Fitting an antibody to a bacterial carrier domain

The surface this antibody covers is a largely hydrophobic helical face bordered by acidic side chains, several of them on loops. It belongs to a bacterial carrier domain-containing protein, and the binder is an Fv, a pair of heavy-chain and light-chain variable domains. Every structure and effect on binding described here is computed by prediction, not measured.

Target sequence: MTLEQKIALLAETIETDSKNLILARSLDSLDEWDSLALISLIGMFSKSFGRNIPVETLKEFKTVQDIVNEMHE

Starting antibody: VH: QVQLQQSGSELVRPGASVKLSCKASGYTSTNQLVHWVKQRPGQGLEWIGTIFHRYGDTYYDEKFKNKATLTVDTSSSTAFMQLSSLTSEDSAVYFCTRFIRLIETGENAEYWGQGTLVTVSA VL: QAVVTQESALTTSPGETVTLTCRSSTGFVLVRESFNWVQEKPDHFFTGLIGDKSYRFPGVPARFSGSLIGHKAALTITGAQTEDESVYFCALLILYLLVFGGGTKLTVL

Here is the predicted structure of the unmutated complex.
């Protein structure tokens, strides 16, 4: 997947505008970054990438880049 | 306007099963947490379980994992809870509540259904 | 297993500021863990008030506010009105897990 495709999928998953997903952006600054976003990401990684990422790992993410780095098979 | 409409009251015999529904209108996203909650007369609220509407992943309170089965039909925005092997202890009002991110505003919102009365009577 | 504790009852008067509290036995585990506040009016009419990050849900009157201090959540009603007489439930939401408090009956005299 290209970077643009990953950003589009992430925007759809957490239900935000893709323009809000600059790689360096702090997740703590993103209003959509909440418990629903975490649950949605767990589902996305499983269904789209076949990966079961623990919630503990997701909690350690600080930026959009951290999520994008994990969006692979 | 998002609204949750639950199915009508049920009068059932012990040992039977019942399937309750909770339909969302005014909203098209499937990214929703749907919680099911039990309230018996004079008692507080008991969480039964949660289903993630988009993928159908389910999570149950231990007390209810052999009693309740949660499903969704994403095409109709309808969540279901089946209660099996009914006893008098299952007589209660059952609520669905949904936690949703509103597409138009990006805001989170919480909605409650009107409740479904289930009466288990011999 | 988390236990969520609330006052059983509180009394206030119209125009007064009243604060309801909610405490979790387990404390906070996630950065975005929330204490949700829900109002129950007669005939099982439930309305969500406050959610994650103490966010006031759309349509909820501005006199309702949420705050978080340590292991305690607070719902403050600034300038209570007679229609605020209700039962208020606190709920701890941790991902998909929901733990309710016993509810606080607020009387407005």
């Amino acid at each position: 997947m290209t970077l643009e495709q990953k950003i589009a999928l992430l925007a759809e998953t957490i239900e935000t505008d893709s323009k809000n997903l600059i790689l360096a952006r702090s997740l703590d600054s993103l209003d959509e970054w909440d418990s629903l976003a975490l649950i949605s990401l767990i589902g996305m990684f499983s269904k789209s990438f076949g990966r079961n990422i623990p919630v503990e790992t997701l909690k350690e993410f600080k930026t959009v880049q951290d999520i994008v780095n994990e969006m692979h098979e | 306007q998002v609204q949750l409409q639950q199915s009508g009251s049920e009068l059932v015999r012990p040992g039977a099963s019942v399937k309750l529904s909770c339909k969302a209108s005014g909203y098209t996203s499937t990214n929703q947490l749907v919680h099911w909650v039990k309230q018996r007369p004079g008692q507080g609220l008991e969480w039964i379980g949660t289903i993630f509407h988009r993928y159908g992943d389910t999570y149950y309170d231990e007390k209810f994992k052999n009693k309740a089965t949660l499903t969704v039909d994403t095409s109709s925005s309808t969540a279901f809870m089946q209660l099996s092997s009914l006893t008098s202890e299952d007589s209660a009002v059952y609520f669905c509540t949904r936690f949703i991110r509103l597409i138009e505003t990006g805001e989170n919102a919480e909605y409650w259904g009107q409740g479904t009365l289930v009466t288990v009577s011999a | 297993q988390a236990v969520v504790t609330q006052e059983s009852a509180l009394t206030t008067s119209p125009g007064e500021t009243v604060t309801l509290t909610c405490r979790s036995s387990t404390g906070f585990v996630l950065v975005r863990e929330s204490f949700n506040w829900v109002q129950e009016k007669p005939d099982h009419f439930f309305t969500g008030l406050i959610g994650d990050k103490s966010y006031r849900f759309p349509g909820v009157p501005a006199r309702f506010s949420g705050s978080l201090i340590g292991h305690k959540a607070a719902l403050t009603i600034t300038g209570a009105q007679t229609e605020d007489e209700s039962v208020y439930f606190c709920a701890l939401l941790i991902l998909y897990l929901l733990v309710f408090g016993g509810g606080t009956k607020l009387t407005v005299l």

Numbering runs sequentially along each chain and follows no antibody convention. Initially, heavy-chain Leu33 and Phe52 and light-chain Leu95 and Tyr96 gather around target Ile39, while heavy-chain Arg54 and Arg101 pair with target Glu12 and Asp34. Each mutant is built from and compared with the best design so far, the current lead.

The first mutant, heavy-chain S29D and R101K, ranks worse than the starting antibody. In the lead, heavy-chain Ser29 hydrogen-bonds to target Glu15, and heavy-chain Arg101 supplements its salt bridge with bonds to the backbone of target Ile14 and Glu32. Aspartate may repel the glutamate, and lysine offers fewer hydrogen-bonding directions than arginine, but the mutant cannot be placed reliably enough to tell.

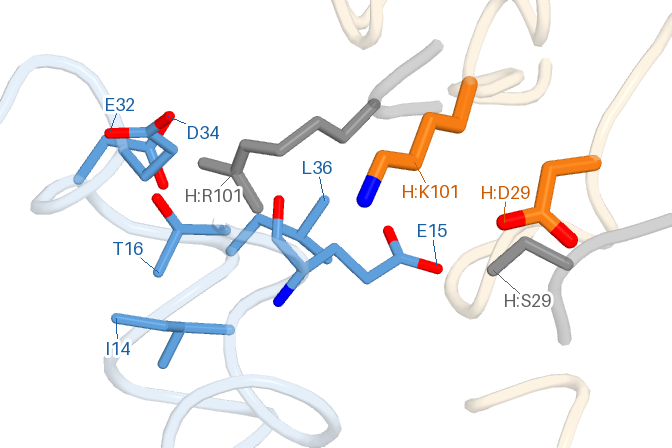
Heavy-chain R101K and S29D are overlaid on the earlier pose near target Glu15, Glu32 and Asp34, with old side chains gray, new ones orange and target residues blue. Throughout, dashed lines are the polar contacts of just the one model drawn; the text goes by what most predictions agree on, which may be fewer bonds.

Combining heavy-chain R54H and Y55D with light-chain V29W and L95M weakens predicted binding. The replacements remove the arginine paired with target Glu12, the ring lying over target Gly43, Met44 and Lys47, and the leucine against target Leu38, Ile39 and Val55. No dependable binding geometry emerges, so the cause remains open.

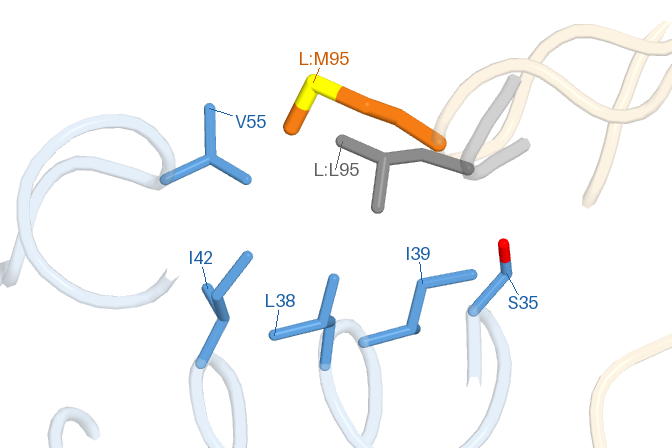
Light-chain L95M is overlaid on the earlier pose beside target Leu38, Ile39 and Val55.

With heavy-chain G106K and N108L, predicted binding is much stronger, and this mutant becomes the current lead. The glycine only grazes target Glu32, whereas the lysine lies against target Asp31 and Glu32. The leucine exchanges a hydrogen bond to target Asp34 for packing against that residue and target Leu36. Positive charge beside an acidic loop and added nonpolar contact could both contribute.

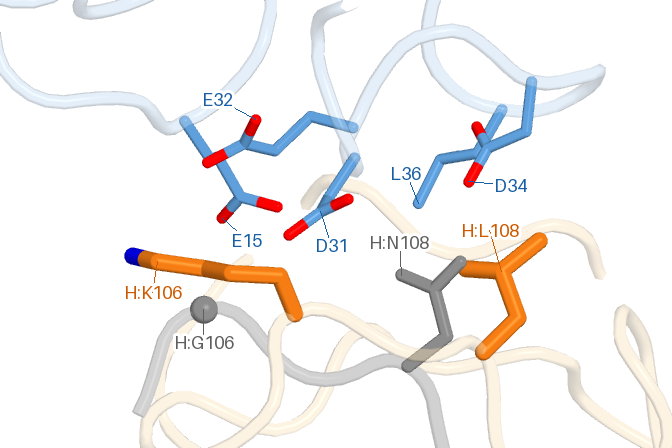
Heavy-chain N108L and G106K appear with target Asp31, Glu32, Asp34 and Leu36.

Heavy-chain R54N with light-chain L95I is strongly disfavored by the calculation. The salt bridge to target Glu12 disappears. The isoleucine touches target Ile42 instead of Ile39 and loses a backbone hydrogen bond to target Ser35, while light-chain Tyr96 also leaves target Ile39. Either replacement could be responsible.

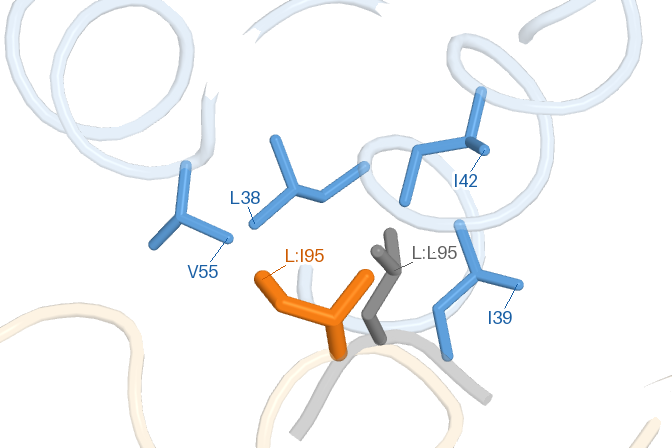
Light-chain L95I is shown near target Leu38, Ile39 and Ile42, with the old binder overlaid on the new pose.

The heavy-chain pair S29L and N31S ranks far worse. Leucine cannot keep the side-chain hydrogen bond to target Glu15. The new serine supplies one, but lacks the asparagine's bond to the backbone of target Thr13, suggesting a poorer fit to this polar edge.

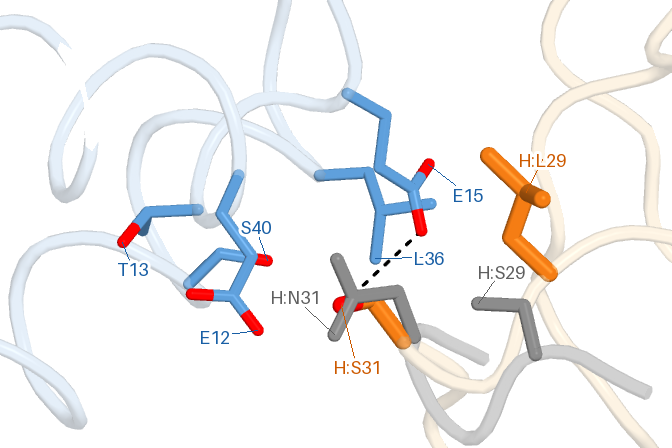
Heavy-chain N31S and S29L are drawn with target Glu12, Thr13 and Glu15.

Heavy-chain F52H and I103K are predicted to stabilize the complex greatly, and both are carried forward. Histidine preserves the ring contact with target Ile39 and Ser40 and adds a hydrogen bond to that serine, as does heavy-chain Asn31. A polar ring plausibly suits a hydroxyl set among hydrophobic residues. The lysine makes no persistent contact, although its charge could help near an acidic target.

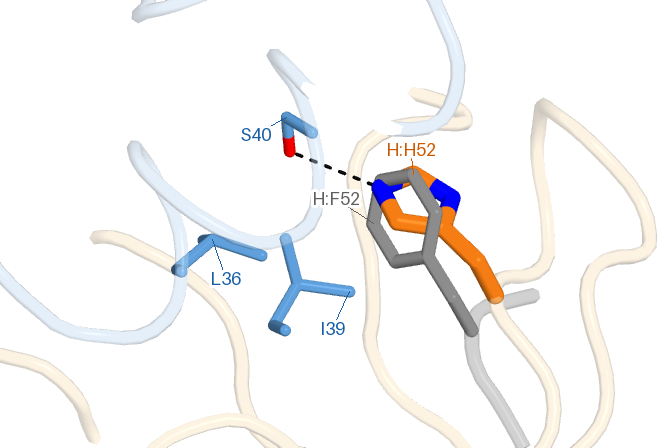
Heavy-chain F52H is shown beside target Leu36, Ile39 and Ser40.

A mutant joining heavy-chain N31Y and F99T to light-chain V31R and R32F ranks better and becomes the current lead. The tyrosine gives up hydrogen bonds to target Glu15 and Ser40, but bonds to target Glu12 and lies along Thr13 and Glu15. The threonine scarcely reaches the target. Light-chain Arg31 takes over the former arginine's role, bonding to the backbone of target Asp28, Leu30 and Trp33, while light-chain Phe32 covers target Trp33, Asp34, Leu38 and Lys59. The loop thus appears to gain aromatic packing without sacrificing polar anchoring, though no replacement is tested alone.

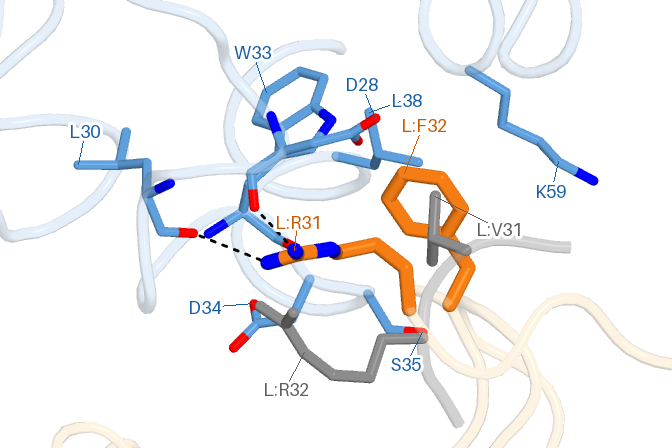
Light-chain R32F and V31R appear with target Asp28, Leu30, Trp33, Leu38 and Lys59.

Light-chain I94Y and Y96T leave predicted binding about the same, so the lead is retained. The new tyrosine hydrogen-bonds to target Lys59, and the threonine still touches target Ile39. Light-chain Leu95, however, loses contact with target Leu38 and Ile39, perhaps offsetting the gain.

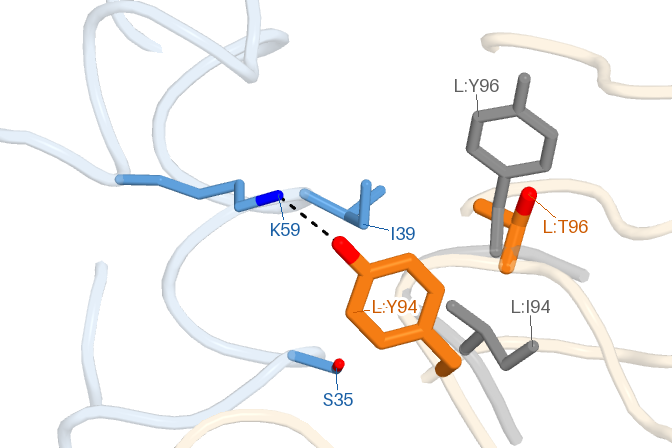
Light-chain I94Y and Y96T are drawn with target Ser35, Ile39 and Lys59.

Heavy-chain Y31R and L33A together with light-chain F32V and I94P are predicted to be severely damaging. The arginine gains a salt bridge to target Glu12, but the alanine hardly reaches target Leu36 and Ile39, and the valine falls short of target Lys59. The added charge pair seemingly cannot repay the lost packing.

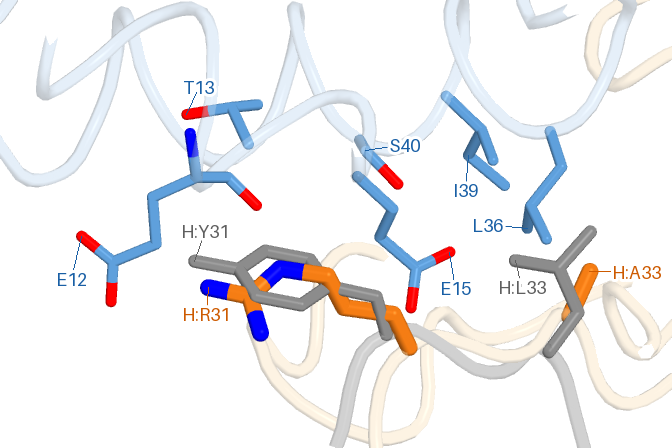
Heavy-chain Y31R and L33A are shown with target Glu12, Glu15, Leu36 and Ile39.

Heavy-chain L33I and L108Y give weaker predicted binding. Both positions keep their partners, target Leu36 and Ile39 for the first and target Asp34 and Leu36 for the second, so local contacts do not explain the result. Farther away, light-chain Arg31 loses its bonds to target Asp28 and Leu30, which may reflect a shifted fit.

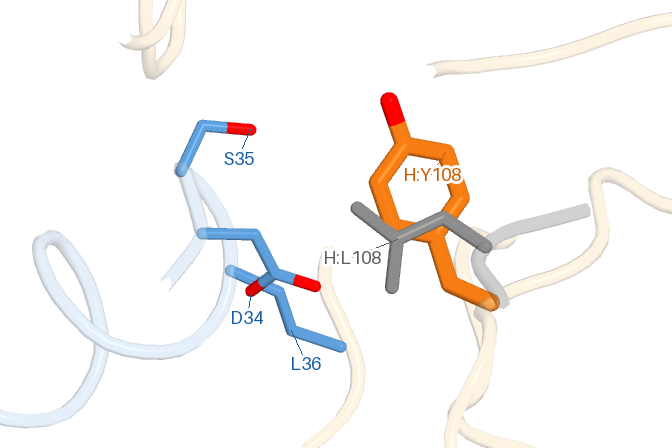
Heavy-chain L108Y appears beside target Asp34, Ser35 and Leu36.

Heavy-chain L33K with light-chain F32Y, E33G and L93V is disfavored. The lysine hydrogen-bonds to target Ser35 but brings charge beside target Leu36 and Ile39, where shedding water may be costly. The tyrosine adds a bond to target Trp33, while the glycine and valine lose touch with target Ser35.

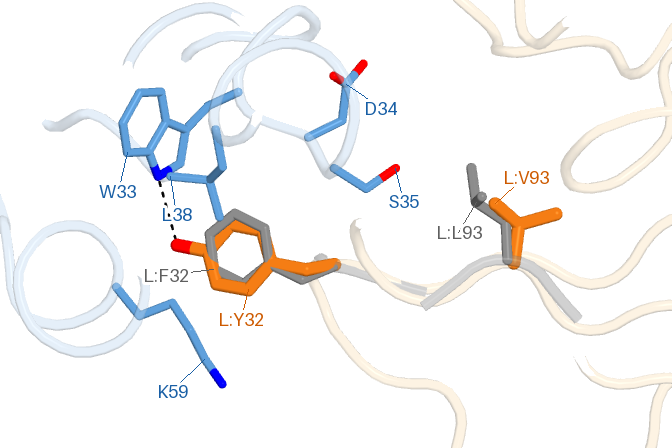
Light-chain F32Y and L93V are drawn with target Trp33, Ser35, Leu38 and Lys59.

The mutant carrying heavy-chain Y31G, L33E and R101K and light-chain Y96W ranks far worse. Glycine removes the ring along target Glu12, Thr13 and Glu15, and glutamate sets a charge against target Leu36 and Ile39. These seem likelier causes than the lysine, which retains the salt bridge to target Asp34, or the tryptophan, which stays on target Ile39.

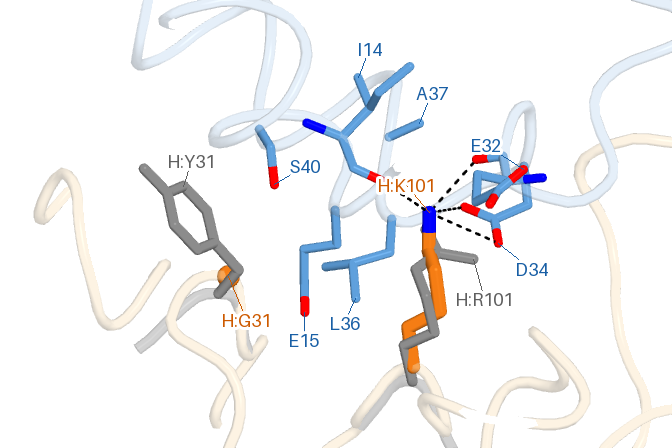
Heavy-chain R101K and Y31G are shown near target Glu15, Glu32, Asp34 and Leu36.

Heavy-chain D57N and light-chain F32W are predicted to be tolerated, ranking about level with the lead without displacing it. Tryptophan covers the same target residues as phenylalanine, suggesting room for a larger ring. The asparagine bonds to the backbone of target Ile39 instead of Gly43.

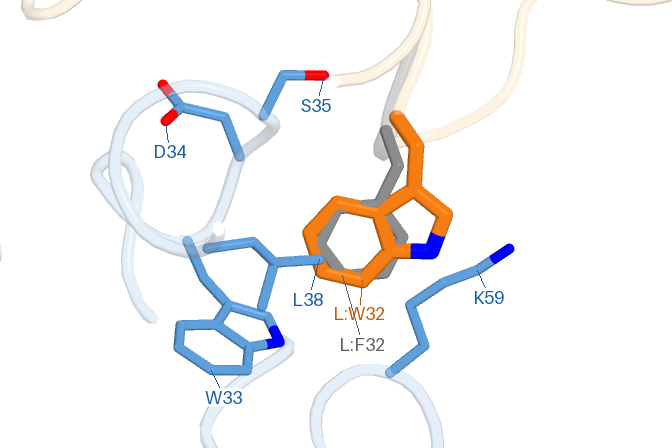
Light-chain F32W appears with target Trp33, Asp34, Leu38 and Lys59.

Heavy-chain Y27W, Y31S, Y55D and Y59W are predicted to destabilize the complex. The serine no longer covers target Glu12 and Thr13, the aspartate gives up packing on target Ser40, Met44 and Lys47, and heavy-chain Arg54 loses its salt bridge. Neither tryptophan finds a new partner, so the lost aromatic surface probably goes uncompensated.

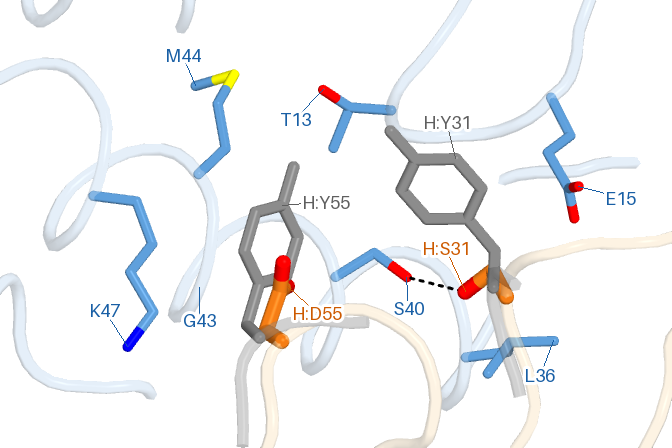
Heavy-chain Y31S and Y55D are drawn with target Glu15, Ser40, Gly43, Met44 and Lys47.

With heavy-chain Y55R and light-chain Y96S, predicted binding is much weaker. The arginine keeps contact with target Gly43 and Met44 but loses target Ser40 and Lys47, and the latter's charge may repel it. The new serine still meets target Ile39. Since an earlier mutant tolerates threonine at that light-chain position, suspicion falls mainly on the heavy-chain replacement.

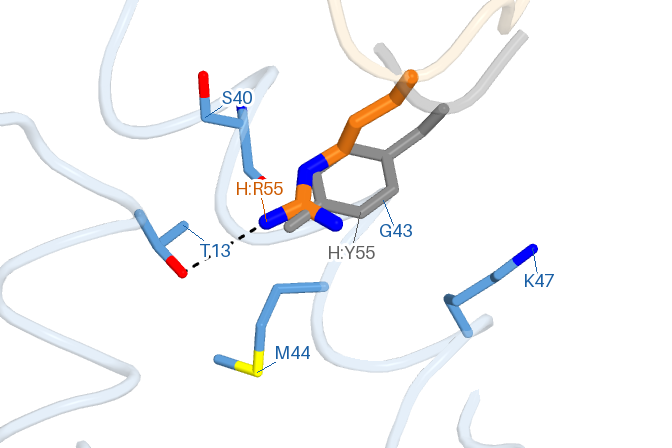
Heavy-chain Y55R is shown beside target Ser40, Gly43, Met44 and Lys47.

Heavy-chain K106Y with light-chain Y96W ranks about the same and is not adopted. The tyrosine forfeits a salt bridge to target Glu32 but rests against it and target Asp31, while the tryptophan extends to target Val55. Added packing may balance the lost charge pair.

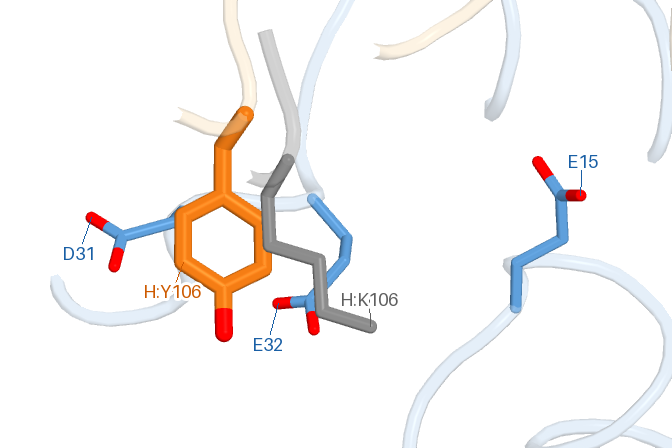
Heavy-chain K106Y appears with target Glu15, Asp31 and Glu32.

Heavy-chain Y31F, L33P, R54K and L108Y are strongly disfavored. Phenylalanine lacks the hydroxyl to bond to target Glu12, and proline loses target Ile39 and may distort the binder's backbone. The lysine preserves the salt bridge to target Glu12 and the tyrosine bonds to target Asp34, apparently without making up the difference.

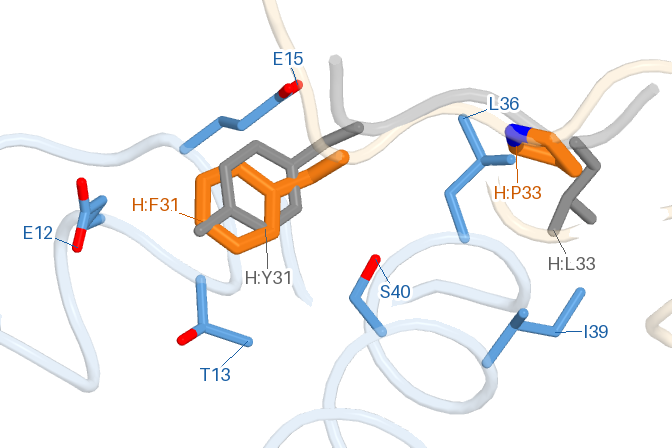
Heavy-chain Y31F and L33P are drawn with target Glu12, Thr13, Leu36 and Ile39.

The best design overall carries heavy-chain N31Y, F52H, F99T, I103K, G106K and N108L with light-chain V31R and R32F. It ranks far better than the starting antibody, and its interface is predicted with confidence.

Final antibody: VH: QVQLQQSGSELVRPGASVKLSCKASGYTSTYQLVHWVKQRPGQGLEWIGTIHHRYGDTYYDEKFKNKATLTVDTSSSTAFMQLSSLTSEDSAVYFCTRTIRLKETKELAEYWGQGTLVTVSA VL: QAVVTQESALTTSPGETVTLTCRSSTGFVLRFESFNWVQEKPDHFFTGLIGDKSYRFPGVPARFSGSLIGHKAALTITGAQTEDESVYFCALLILYLLVFGGGTKLTVL

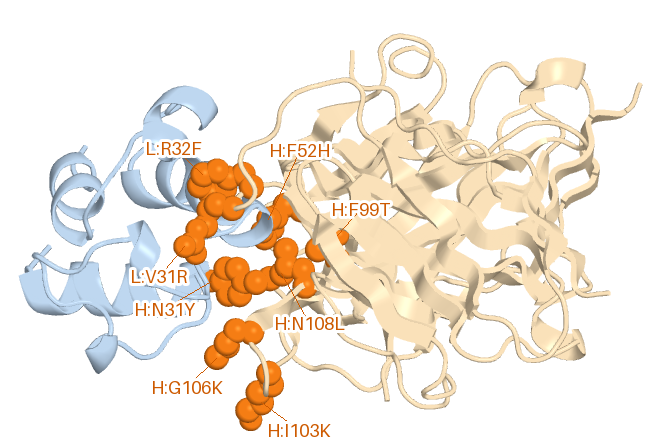
The whole final complex shows the target in pale blue, the binder in pale orange and side chains that differ from the start as orange spheres.

The predictions favor a nonpolar center over target Leu36, Leu38 and Ile39, supplied by heavy-chain Leu33 and Leu108 and light-chain Leu95, with heavy-chain His52 offering a polar ring to target Ser40. Around it they favor aromatic side chains: heavy-chain Tyr31 at target Glu12, heavy-chain Tyr55 over target Gly43 and Met44, and phenylalanine or tryptophan at light-chain position 32 against target Trp33. The acidic rim appears to suit arginine at heavy-chain positions 54 and 101 for salt bridges, and at light-chain position 31 for bonds to the target backbone. Heavy-chain position 106 and light-chain position 96 seem more permissive.

Because the replacements come in groups, these preferences are inferences. The calculations argue against shrinking, reshaping or charging heavy-chain Leu33, removing the rings at heavy-chain positions 31 and 55, or exchanging heavy-chain Arg54 and Arg101. They favor new polar contacts chiefly where the surrounding packing is preserved.